Engineer: The target is the phosphocarrier protein HPr from Bacillota: MIEKTVKIENELGLHARPAALFVRECSKYKSEIYLKKNDFQINAKSIMGIMAMGISEGDEVEIIVDGPDEERAMSEIVKVLEEL

The starting antibody Fv, numbered sequentially along each chain, is: VH: EVQLQESGPSLVKPSQTLSLTCSVTGDSVTSGAWSWIRKFPGNKLEYMGYIDDKGSSKYHPSLKSRISITRDTSKNQHYLQLSSVTTEDTATYYCANGSLKYWGEGTLVTVSA VL: DIVLTQSPATLSVTPGDSVSLSCRASQSVLKQLHWYQQKSHESPRLLIKYASKRESGIPSRFSGSGSGTDFTLSINSVETEDFGMYFCQQAVVPLYTFGGGTKLEIK

Here is the predicted structure of the unmutated complex.
Amino acid sequence: MIEKTVKIENELGLHARPAALFVRECSKYKSEIYLKKNDFQINAKSIMGIMAMGISEGDEVEIIVDGPDEERAMSEIVKVLEEL
Amino acid sequence: EVQLQESGPSLVKPSQTLSLTCSVTGDSVTSGAWSWIRKFPGNKLEYMGYIDDKGSSKYHPSLKSRISITRDTSKNQHYLQLSSVTTEDTATYYCANGSLKYWGEGTLVTVSA
Amino acid sequence: DIVLTQSPATLSVTPGDSVSLSCRASQSVLKQLHWYQQKSHESPRLLIKYASKRESGIPSRFSGSGSGTDFTLSINSVETEDFGMYFCQQAVVPLYTFGGGTKLEIK
């Protein structure tokens, strides 16, 4: 299990198209992937959960990845977050 | 280590506003989210809403016209207000943290004439 | 609007029995499901988080399983202190919902 905190710099945050792109990337990996903001932790493979979390530009979120491909998954999903 | 304690009146008349205070110790109200939950007679639990670390609140749709959750960061407290109460609002009211790991002791509020 | 249906509503057992409590979700919640115990005049106590992860301090006789829509809380060899209400809670979206509860009572 690995954890990393990132700042959301995309001006739309994780809403609409950015959320869909992020969920699609997370869904490529076997690892369990979660986002945590405040005390809320949601499954990063759930578009419903991501949209409900209300992640905006400037928010800091913790990414939690646990599984057989966790290193690659963390590296790639961080890149996706930075490139949105 | 986080401790929460509800306070407020135990009896409220119909049509009045129910006002409850949650006092938080062991953590700051600005470091996370804080929730209100109630348990009706018959053991039904209802998540009422929360206030986040930025002071923004979200509410259960069935309560949205009547509920307000606010905070006072200097007192390290958050508050529940429920307006226009009826006997159907009789319940034990709990405050909790955002993940629902830490709960207050609960306070029974009876709505009766 | 995620509805959680718990069954049975009441489960009457003798101390030492092993039991399973069911929670069924109206749509997939993946593994985002928590279990709580609530005894009379007490606040809810978190037992199991994320379907199967036992909370710190919870006895090993409690275990959880499932994913998607079907979840089970198991208690191996029920003790007298275990009698009370058990609730499941979906943790997918912040406006959470709870199941109707299962009452575990002495036969």
């Amino acid at each position: 299990m690995i954890e990393k905190t990132v700042k959301i710099e995309n001006e739309l945050g994780l809403h609409a198209r950015p959320a869909a792109l992020f969920v699609r990337e997370c869904s490529k990996y076997k690892s369990e992937i979660y986002l945590k903001k405040n005390d809320f932790q949601i499954n990063a493979k759930s578009i419903m959960g991501i949209m409900a979390m209300g992640i905006s530009e400037g928010d800091e979120v913790e990414i939690i990845v646990d599984g057989p491909d966790e290193e690659r998954a963390m590296s790639e999903i961080v890149k996706v977050l930075e490139e949105l | 280590e986080v401790q929460l304690q509800e306070s407020g009146p135990s009896l409220v008349k119909p049509s009045q506003t129910l006002s409850l205070t949650c006092s938080v110790t062991g953590d700051s109200v600005t470091s996370g989210a804080w929730s209100w939950i109630r348990k009706f007679p018959g053991n039904k639990l209802e998540y009422m809403g929360y206030i986040d670390d930025k002071g923004s609140s979200k509410y259960h749709p069935s309560l949205k016209s009547r509920i307000s959750i606010t905070r006072d960061t200097s007192k390290n407290q958050h508050y529940l207000q429920l307006s226009s109460v009826t006997t159907e609002d009789t319940a034990t009211y709990y405050c909790a943290n955002g993940s629902l790991k830490y709960w207050g002791e609960g306070t029974l509020v009876t709505v009766s004439a | 609007d995620i509805v959680l249906t718990q069954s049975p509503a009441t489960l009457s057992v003798t101390p030492g029995d092993s039991v399973s409590l069911s929670c069924r979700a109206s749509q997939s919640v993946l593994k985002q499901l928590h279990w709580y115990q609530q005894k009379s005049h007490e606040s809810p106590r978190l037992l199991i988080k994320y379907a199967s992860k036992r909370e710190s301090g919870i006895p090993s006789r409690f275990s959880g399983s499932g994913s998607g829509t079907d979840f089970t809380l198991s208690i191996n060899s029920v003790e007298t202190e275990d009698f009370g209400m058990y609730f499941c809670q979906q943790a997918v979206v912040p406006l959470y919902t709870f199941g109707g509860g299962t009452k575990l009572e002495i036969k």

Analyst: Every structure and outcome here is a computed view of the interface, not a laboratory measurement.

Engineer: Estimate whether heavy alanine 33 to arginine, with heavy serine 99 to arginine, improves, impairs or maintains binding.

Analyst: It likely impairs binding severely. In the starting design, our reference, heavy Ala33 makes a backbone hydrogen bond to target Asp39 and rests against Phe40, while heavy Ser99 grazes Asp39. The mutant has no reliable placement. Arginine might seem suited to an aspartate, but two such long side chains may not fit.

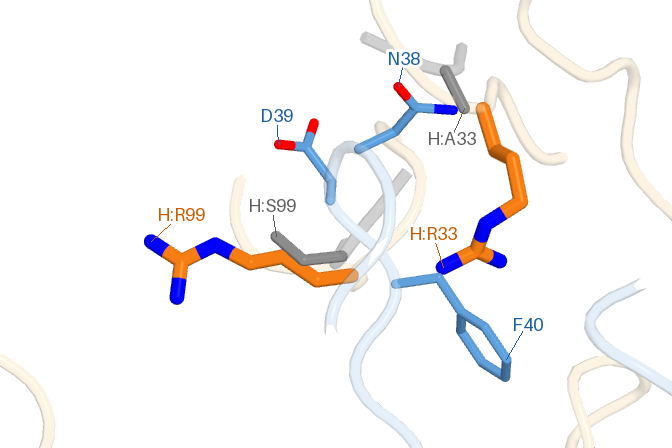
Heavy alanine 33 and serine 99 to arginine near target Asn38, Asp39 and Phe40, with old side chains gray, new ones orange and target residues blue. The close-ups each come from a single predicted structure, whose polar contacts are dashed; a bond that most other predictions lack is treated as absent in the text.

Engineer: Before I order heavy glycine 32 to isoleucine, does it hurt binding?

Analyst: No, it is predicted to help. Glycine only brushes target Asn38 and Asp39, whereas isoleucine packs against both, probably filling space beside that loop. Heavy Ala33 also shifts its hydrogen bonding from target Asp39 to Asn38. This mutant becomes the reference.

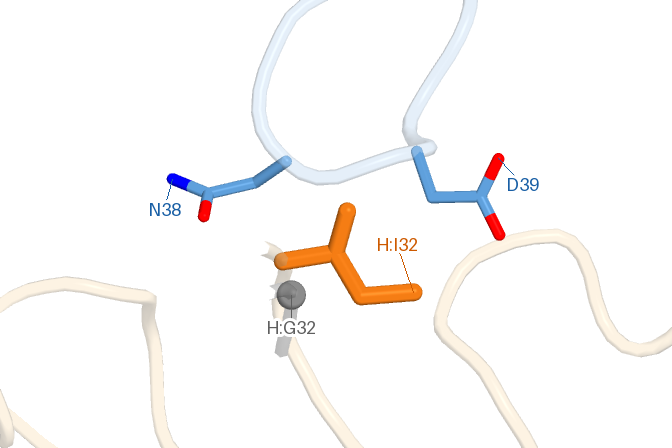
Heavy glycine 32 to isoleucine beside target Asn38 and Asp39.

Engineer: How does a mutant with heavy tyrosine 50 to arginine, heavy serine 99 to phenylalanine and light tyrosine 50 to phenylalanine fare?

Analyst: Far worse in the prediction, with no dependable pose. In the reference, heavy Tyr50 lies against target Phe40, heavy Ser99 hydrogen-bonds to target Asp39, and light Tyr50 contacts target Tyr34 and bonds to Gln41. Disturbing any of these could be responsible.

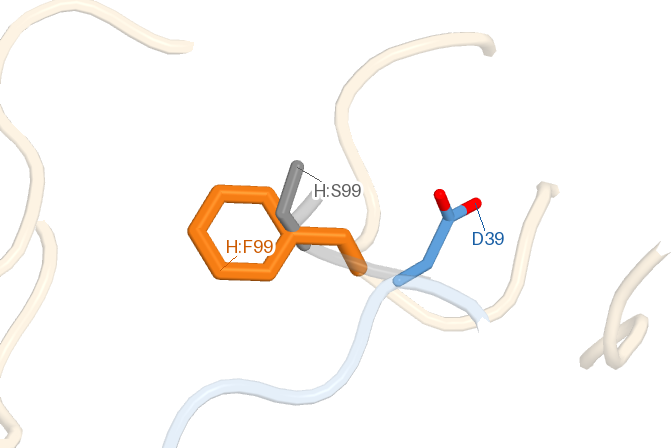
Heavy serine 99 to phenylalanine beside target Asp39.

Engineer: Would light leucine 30 to phenylalanine, with light valine 92 to aspartate, outcompete the reference?

Analyst: Yes, the prediction is that it would. Light Phe30 keeps leucine's contact with target Asn43 and also reaches Ser46. Light Asp92 hydrogen-bonds to that serine, where valine only skimmed target Ile42, Met48 and Gly49. A broader ring and a polar partner may both suit this loop, despite some contacts lost elsewhere. Both substitutions carry forward.

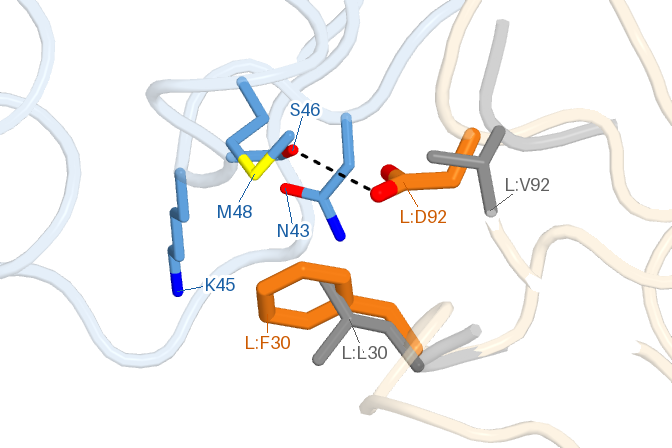
Light leucine 30 to phenylalanine and valine 92 to aspartate near target Asn43, Lys45, Ser46 and Met48.

Engineer: What is your estimate for heavy aspartate 53 to glutamate with light proline 94 to isoleucine?

Analyst: It likely maintains binding, so the reference stays. Heavy Glu53 keeps a hydrogen bond to target Asn38 but loses aspartate's packing and backbone bond there. Light Ile94 adds target Phe40 to proline's contact with Ile42. Gain and loss may cancel.

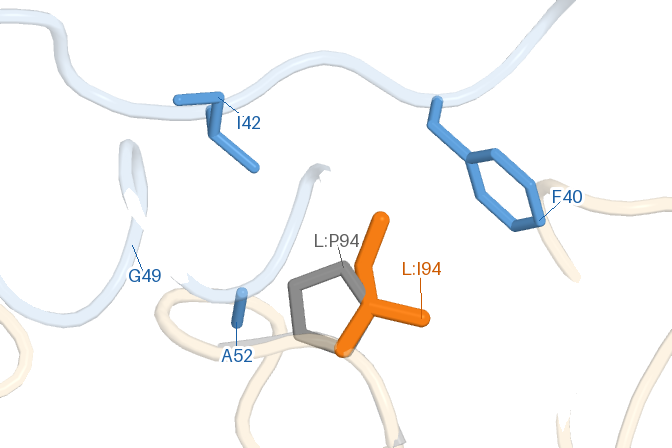
Light proline 94 to isoleucine near target Phe40, Ile42, Gly49 and Ala52.

Engineer: Does it hurt to combine heavy glycine 98 to histidine, heavy serine 99 to arginine and light proline 94 to glycine?

Analyst: Yes, predicted binding suffers badly, and the pose is uncertain. Heavy Gly98 and Ser99 sit by target Asp39, with the serine bonded to it, so larger residues may crowd it. Glycine would also remove the light Pro94 ring that meets target Ile42.

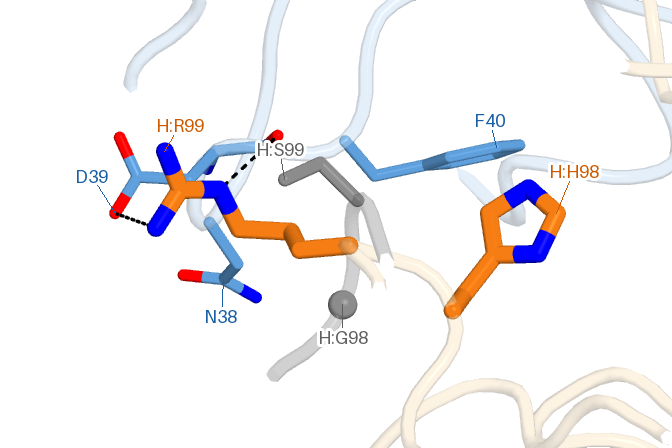
Heavy glycine 98 to histidine and serine 99 to arginine near target Asn38, Asp39 and Phe40.

Engineer: Briefly, how does heavy asparagine 97 to tyrosine with heavy serine 99 to glycine compare?

Analyst: It is expected to fare much worse. Both original residues hydrogen-bond to target Asp39. Heavy Tyr97 finds no stable contact and heavy Gly99 hardly reaches the aspartate, which suggests that this carboxylate needs its small polar partners.

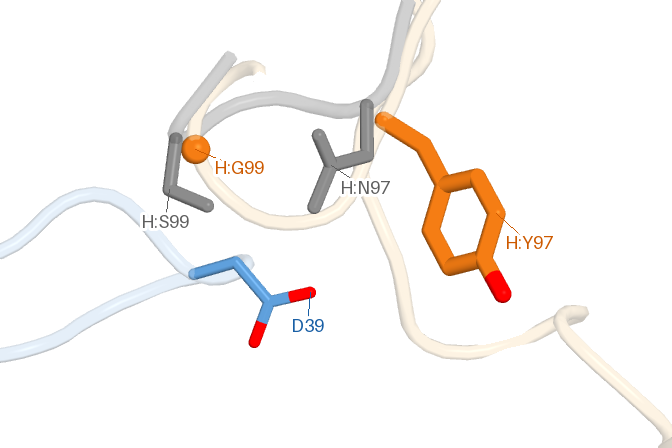
Heavy asparagine 97 to tyrosine and serine 99 to glycine beside target Asp39.

Engineer: Would heavy tyrosine 50 to asparagine beat the reference?

Analyst: No, it is predicted to lose by a wide margin. Tyrosine packs against target Phe40, which the shorter, polar asparagine scarcely touches. This lone substitution ties the loss to heavy position 50, probably through the missing ring contact.

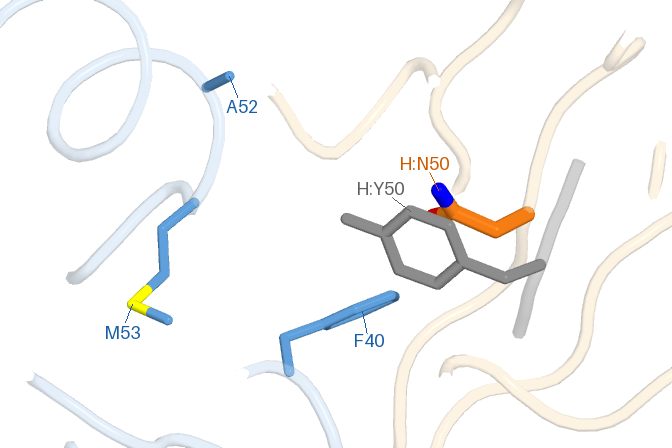
Heavy tyrosine 50 to asparagine near target Phe40, Ala52 and Met53.

Engineer: Estimate the effect of heavy aspartate 52 to glutamate with light phenylalanine 30 to glycine.

Analyst: It likely impairs binding greatly. Heavy residue 52 makes only glancing contacts either way. Light Gly30 gives up the packing on target Asn43 and Ser46, and the bond from light Asp92 to that serine disappears too. The missing ring is the likelier cause, though it is not isolated.

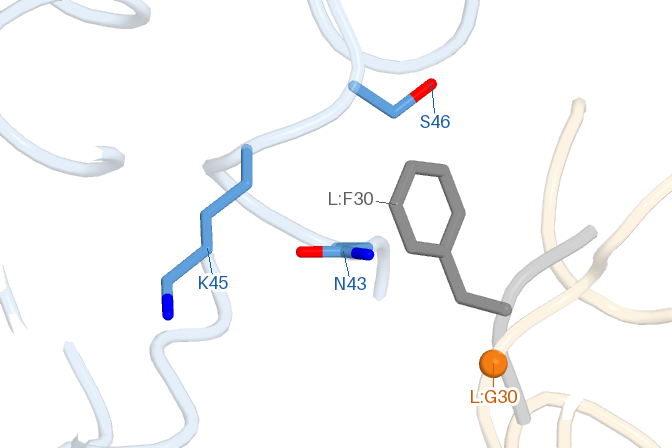
Light phenylalanine 30 to glycine near target Asn43, Lys45 and Ser46.

Engineer: Before I order heavy asparagine 97 to aspartate, light tyrosine 50 to phenylalanine and light tyrosine 96 to glutamate together, do they hurt?

Analyst: Yes, modelled binding falls sharply, with no trustworthy pose. In the reference these positions meet target Asp39, Gln41 and Phe40, respectively. Heavy Asp97 could repel the target's aspartate, and light Glu96 would put a charge against a nonpolar ring.

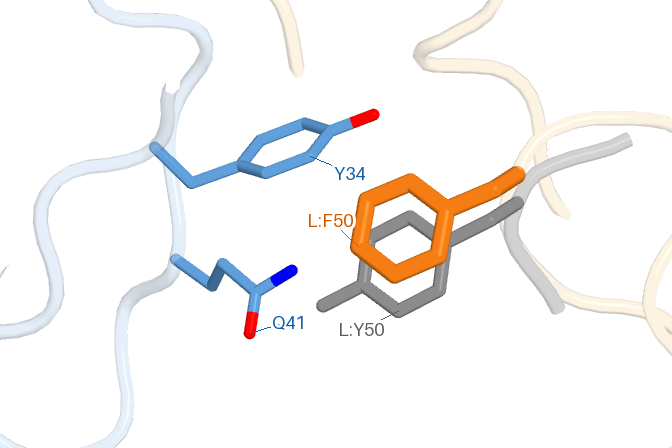
Light tyrosine 50 to phenylalanine, overlaid on the reference pose, near target Tyr34 and Gln41.

Engineer: How does light phenylalanine 30 to valine with light glutamine 32 to phenylalanine fare?

Analyst: Far worse by prediction, and it cannot be placed with confidence. Light Gln32 bonds to the backbone of target Gln41, which a phenylalanine side chain cannot do. Valine may also be too short to span target Asn43 and Ser46 as light Phe30 does.

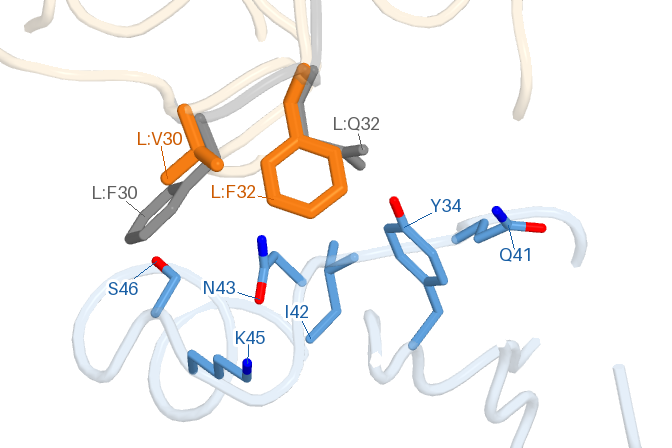
Light phenylalanine 30 to valine and glutamine 32 to phenylalanine, overlaid on the reference pose, near target Tyr34, Gln41, Asn43 and Ser46.

Engineer: Would heavy isoleucine 32 to asparagine, heavy aspartate 53 to threonine and heavy lysine 54 to histidine together outcompete the reference?

Analyst: No, that mutant is expected to lose heavily. It puts at risk the packing of heavy Ile32 on target Asn38 and Asp39, the bonds from heavy Asp53 to target Asn38, and the salt bridge from heavy Lys54 to target Asp59. With no clear pose, the cause stays open.

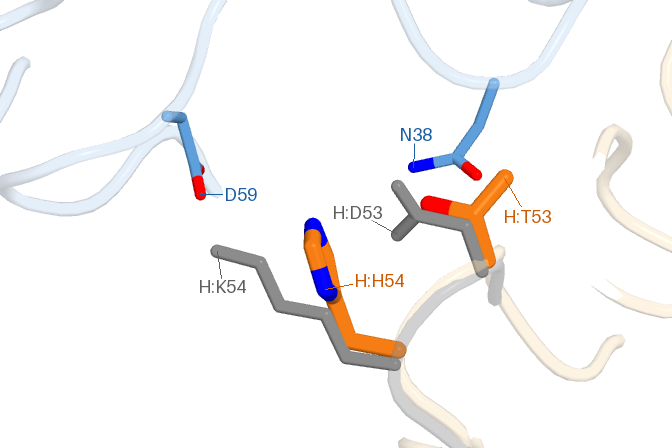
Heavy aspartate 53 to threonine and lysine 54 to histidine, overlaid on the reference pose, near target Asn38 and Asp59.

Engineer: Does light tyrosine 96 to leucine improve, impair or maintain binding?

Analyst: It likely maintains it, and the reference is unchanged. Leucine largely loses tyrosine's contact with target Phe40, while heavy Asp53 gains a salt bridge to target Lys37. Either that compensates, or this ring matters less than heavy Tyr50.

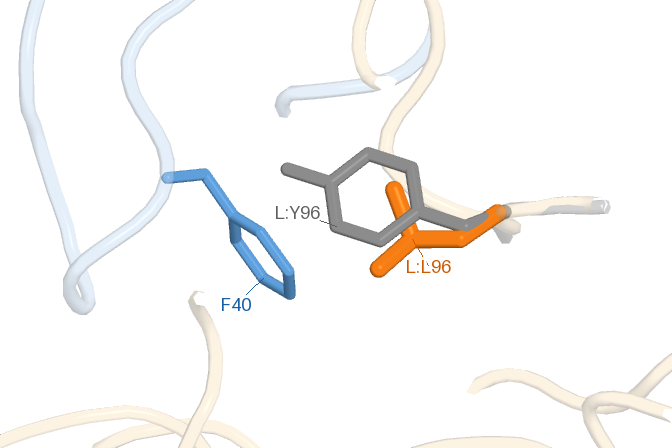
Light tyrosine 96 to leucine beside target Phe40.

Engineer: Is there any harm in light tyrosine 50 to lysine with light proline 94 to leucine?

Analyst: No, predicted binding improves. Light residue 50 moves its contact from target Gln41 to Tyr34, and light residue 94 from target Ile42 to Phe40. Lysine's long carbon chain and leucine's branched one may both suit aromatic surfaces. The pair joins the reference.

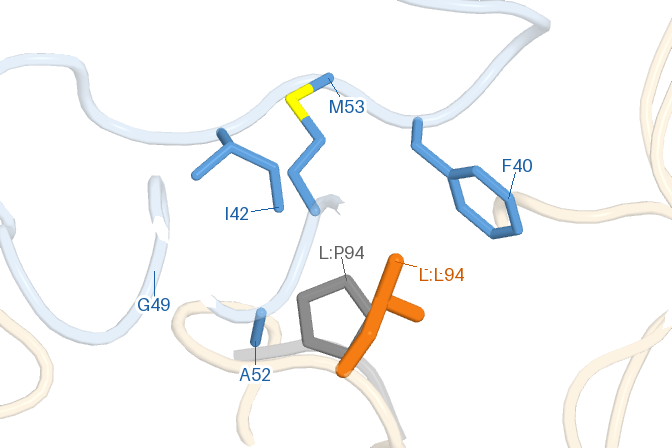
Light proline 94 to leucine near target Phe40, Ile42, Ala52 and Met53.

Engineer: Describe how heavy isoleucine 32 to arginine with light phenylalanine 30 to tyrosine compares.

Analyst: It fares worse in the prediction. Heavy Arg32 keeps isoleucine's packing on target Asp39 and adds a salt bridge, but heavy Ser99 loses its backbone bond there. Light Tyr30 retains target Ser46 and loses Asn43. The new charge pair apparently does not repay those losses.

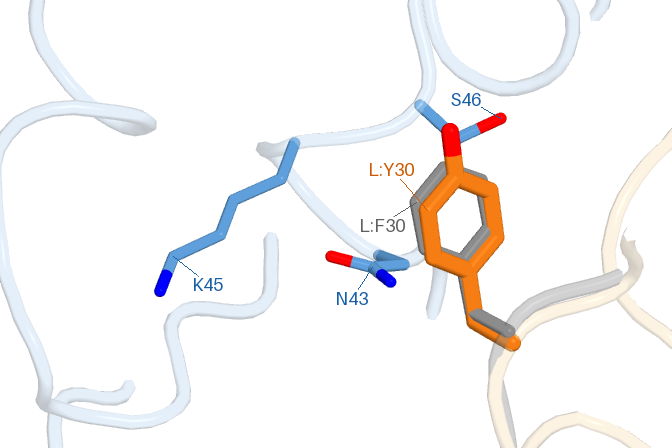
Light phenylalanine 30 to tyrosine near target Asn43, Lys45 and Ser46.

Engineer: Would light aspartate 92 to threonine with light valine 93 to phenylalanine win against the reference?

Analyst: No, it is predicted to fall far behind. Light Thr92 loses aspartate's hydrogen bond to target Ser46. Light Phe93 leans on that serine, abandoning valine's contact with target Met48. Light Lys50 also leaves target Tyr34, and heavy Gly98 loses a backbone bond to target Asp39, so the disturbance seems to spread.

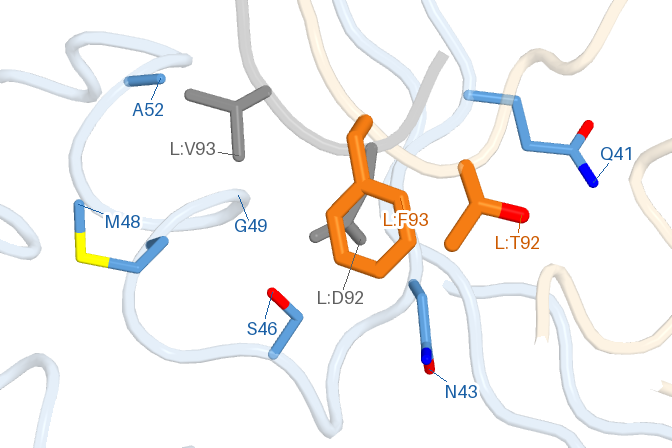
Light aspartate 92 to threonine and valine 93 to phenylalanine near target Asn43, Ser46 and Met48.

Engineer: Estimate the combined effect of heavy serine 56 to lysine, light glutamine 32 to glutamate and light tyrosine 96 to phenylalanine.

Analyst: It likely improves binding, and all three carry forward. Light Glu32 trades glutamine's bond to the target Gln41 backbone for bonds to Tyr34 and Asn43, both able to donate to a carboxylate. Light Phe96 stays on target Phe40, heavy residue 56 has no lasting contact either way, and heavy Lys54 loses its salt bridge. Glutamate is the most visible explanation, but no mutant tests it alone.

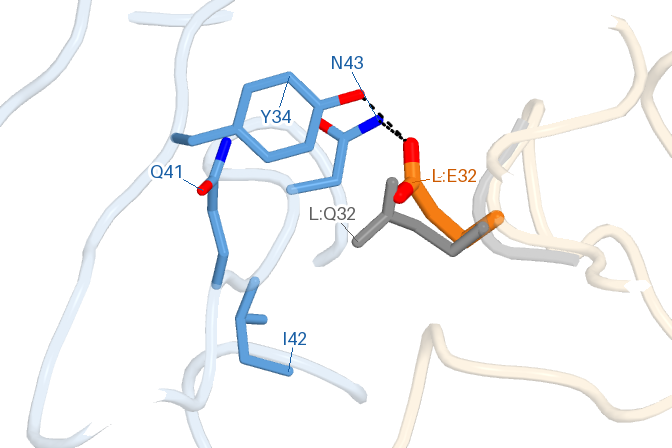
Light glutamine 32 to glutamate near target Tyr34, Gln41, Ile42 and Asn43.

Engineer: Before I order heavy glycine 98 to methionine, light glutamine 27 to tryptophan and light aspartate 92 to leucine together, do they hurt?

Analyst: Yes, computed binding suffers greatly. Heavy Met98 keeps the backbone bond to target Asp39 and reaches Phe40, but the pose shifts and heavy Ala33 and Tyr50 lose that ring, perhaps displaced. Light Leu92 touches target Ser46 without the hydrogen bond, and light Trp27 loses glutamine's faint contact with target Met48.

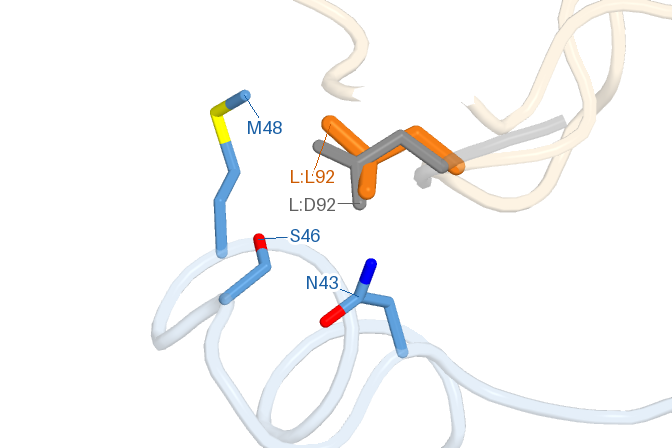
Light aspartate 92 to leucine near target Asn43, Ser46 and Met48.

Engineer: Which design is best overall?

Analyst: The current reference, carrying heavy Ile32 and Lys56 with light Phe30, Glu32, Lys50, Asp92, Leu94 and Phe96. It is predicted to bind far better than the start, with a confidently modelled interface: VH: EVQLQESGPSLVKPSQTLSLTCSVTGDSVTSIAWSWIRKFPGNKLEYMGYIDDKGKSKYHPSLKSRISITRDTSKNQHYLQLSSVTTEDTATYYCANGSLKYWGEGTLVTVSA VL: DIVLTQSPATLSVTPGDSVSLSCRASQSVFKELHWYQQKSHESPRLLIKKASKRESGIPSRFSGSGSGTDFTLSINSVETEDFGMYFCQQADVLLFTFGGGTKLEIK

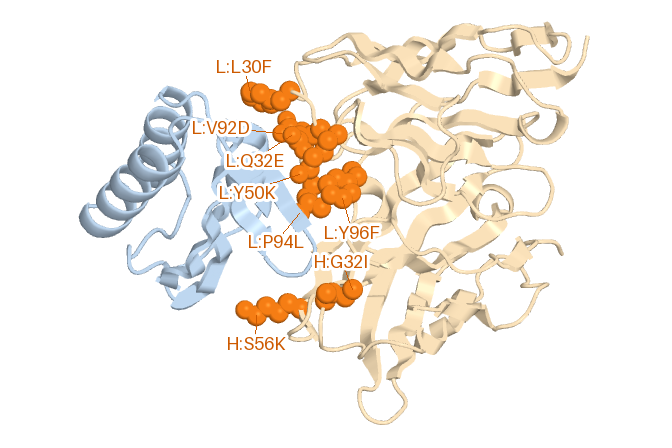
The whole final complex, with the target pale blue, the binder pale orange and side chains that differ from the start as orange spheres.

Engineer: What does this target want from a binder?

Analyst: At target Asn38 and Asp39, the predictions favor compact residues that hydrogen-bond through side chain or backbone: heavy Ala33, Asp53, Asn97, Gly98 and Ser99, with heavy Ile32 packing alongside. Around target Phe40 they favor nonpolar surface from heavy Tyr50 and light Leu94 and Phe96, although light position 96 tolerates leucine.

They also favor carboxylates facing neutral donors, light Glu32 at target Tyr34 and Asn43 and light Asp92 at target Ser46. Nearby, light Phe30 ends up against target Lys45 and Ser46, and light Val93 against target Met48.

They disfavor bulk at heavy 33 and 97 through 99, removing the ring at heavy 50 or light 30, and giving up the bond to target Ser46. Most of this is inferred from combined substitutions, so the firmest predicted preferences are isoleucine over glycine at heavy 32 and tyrosine over asparagine at heavy 50.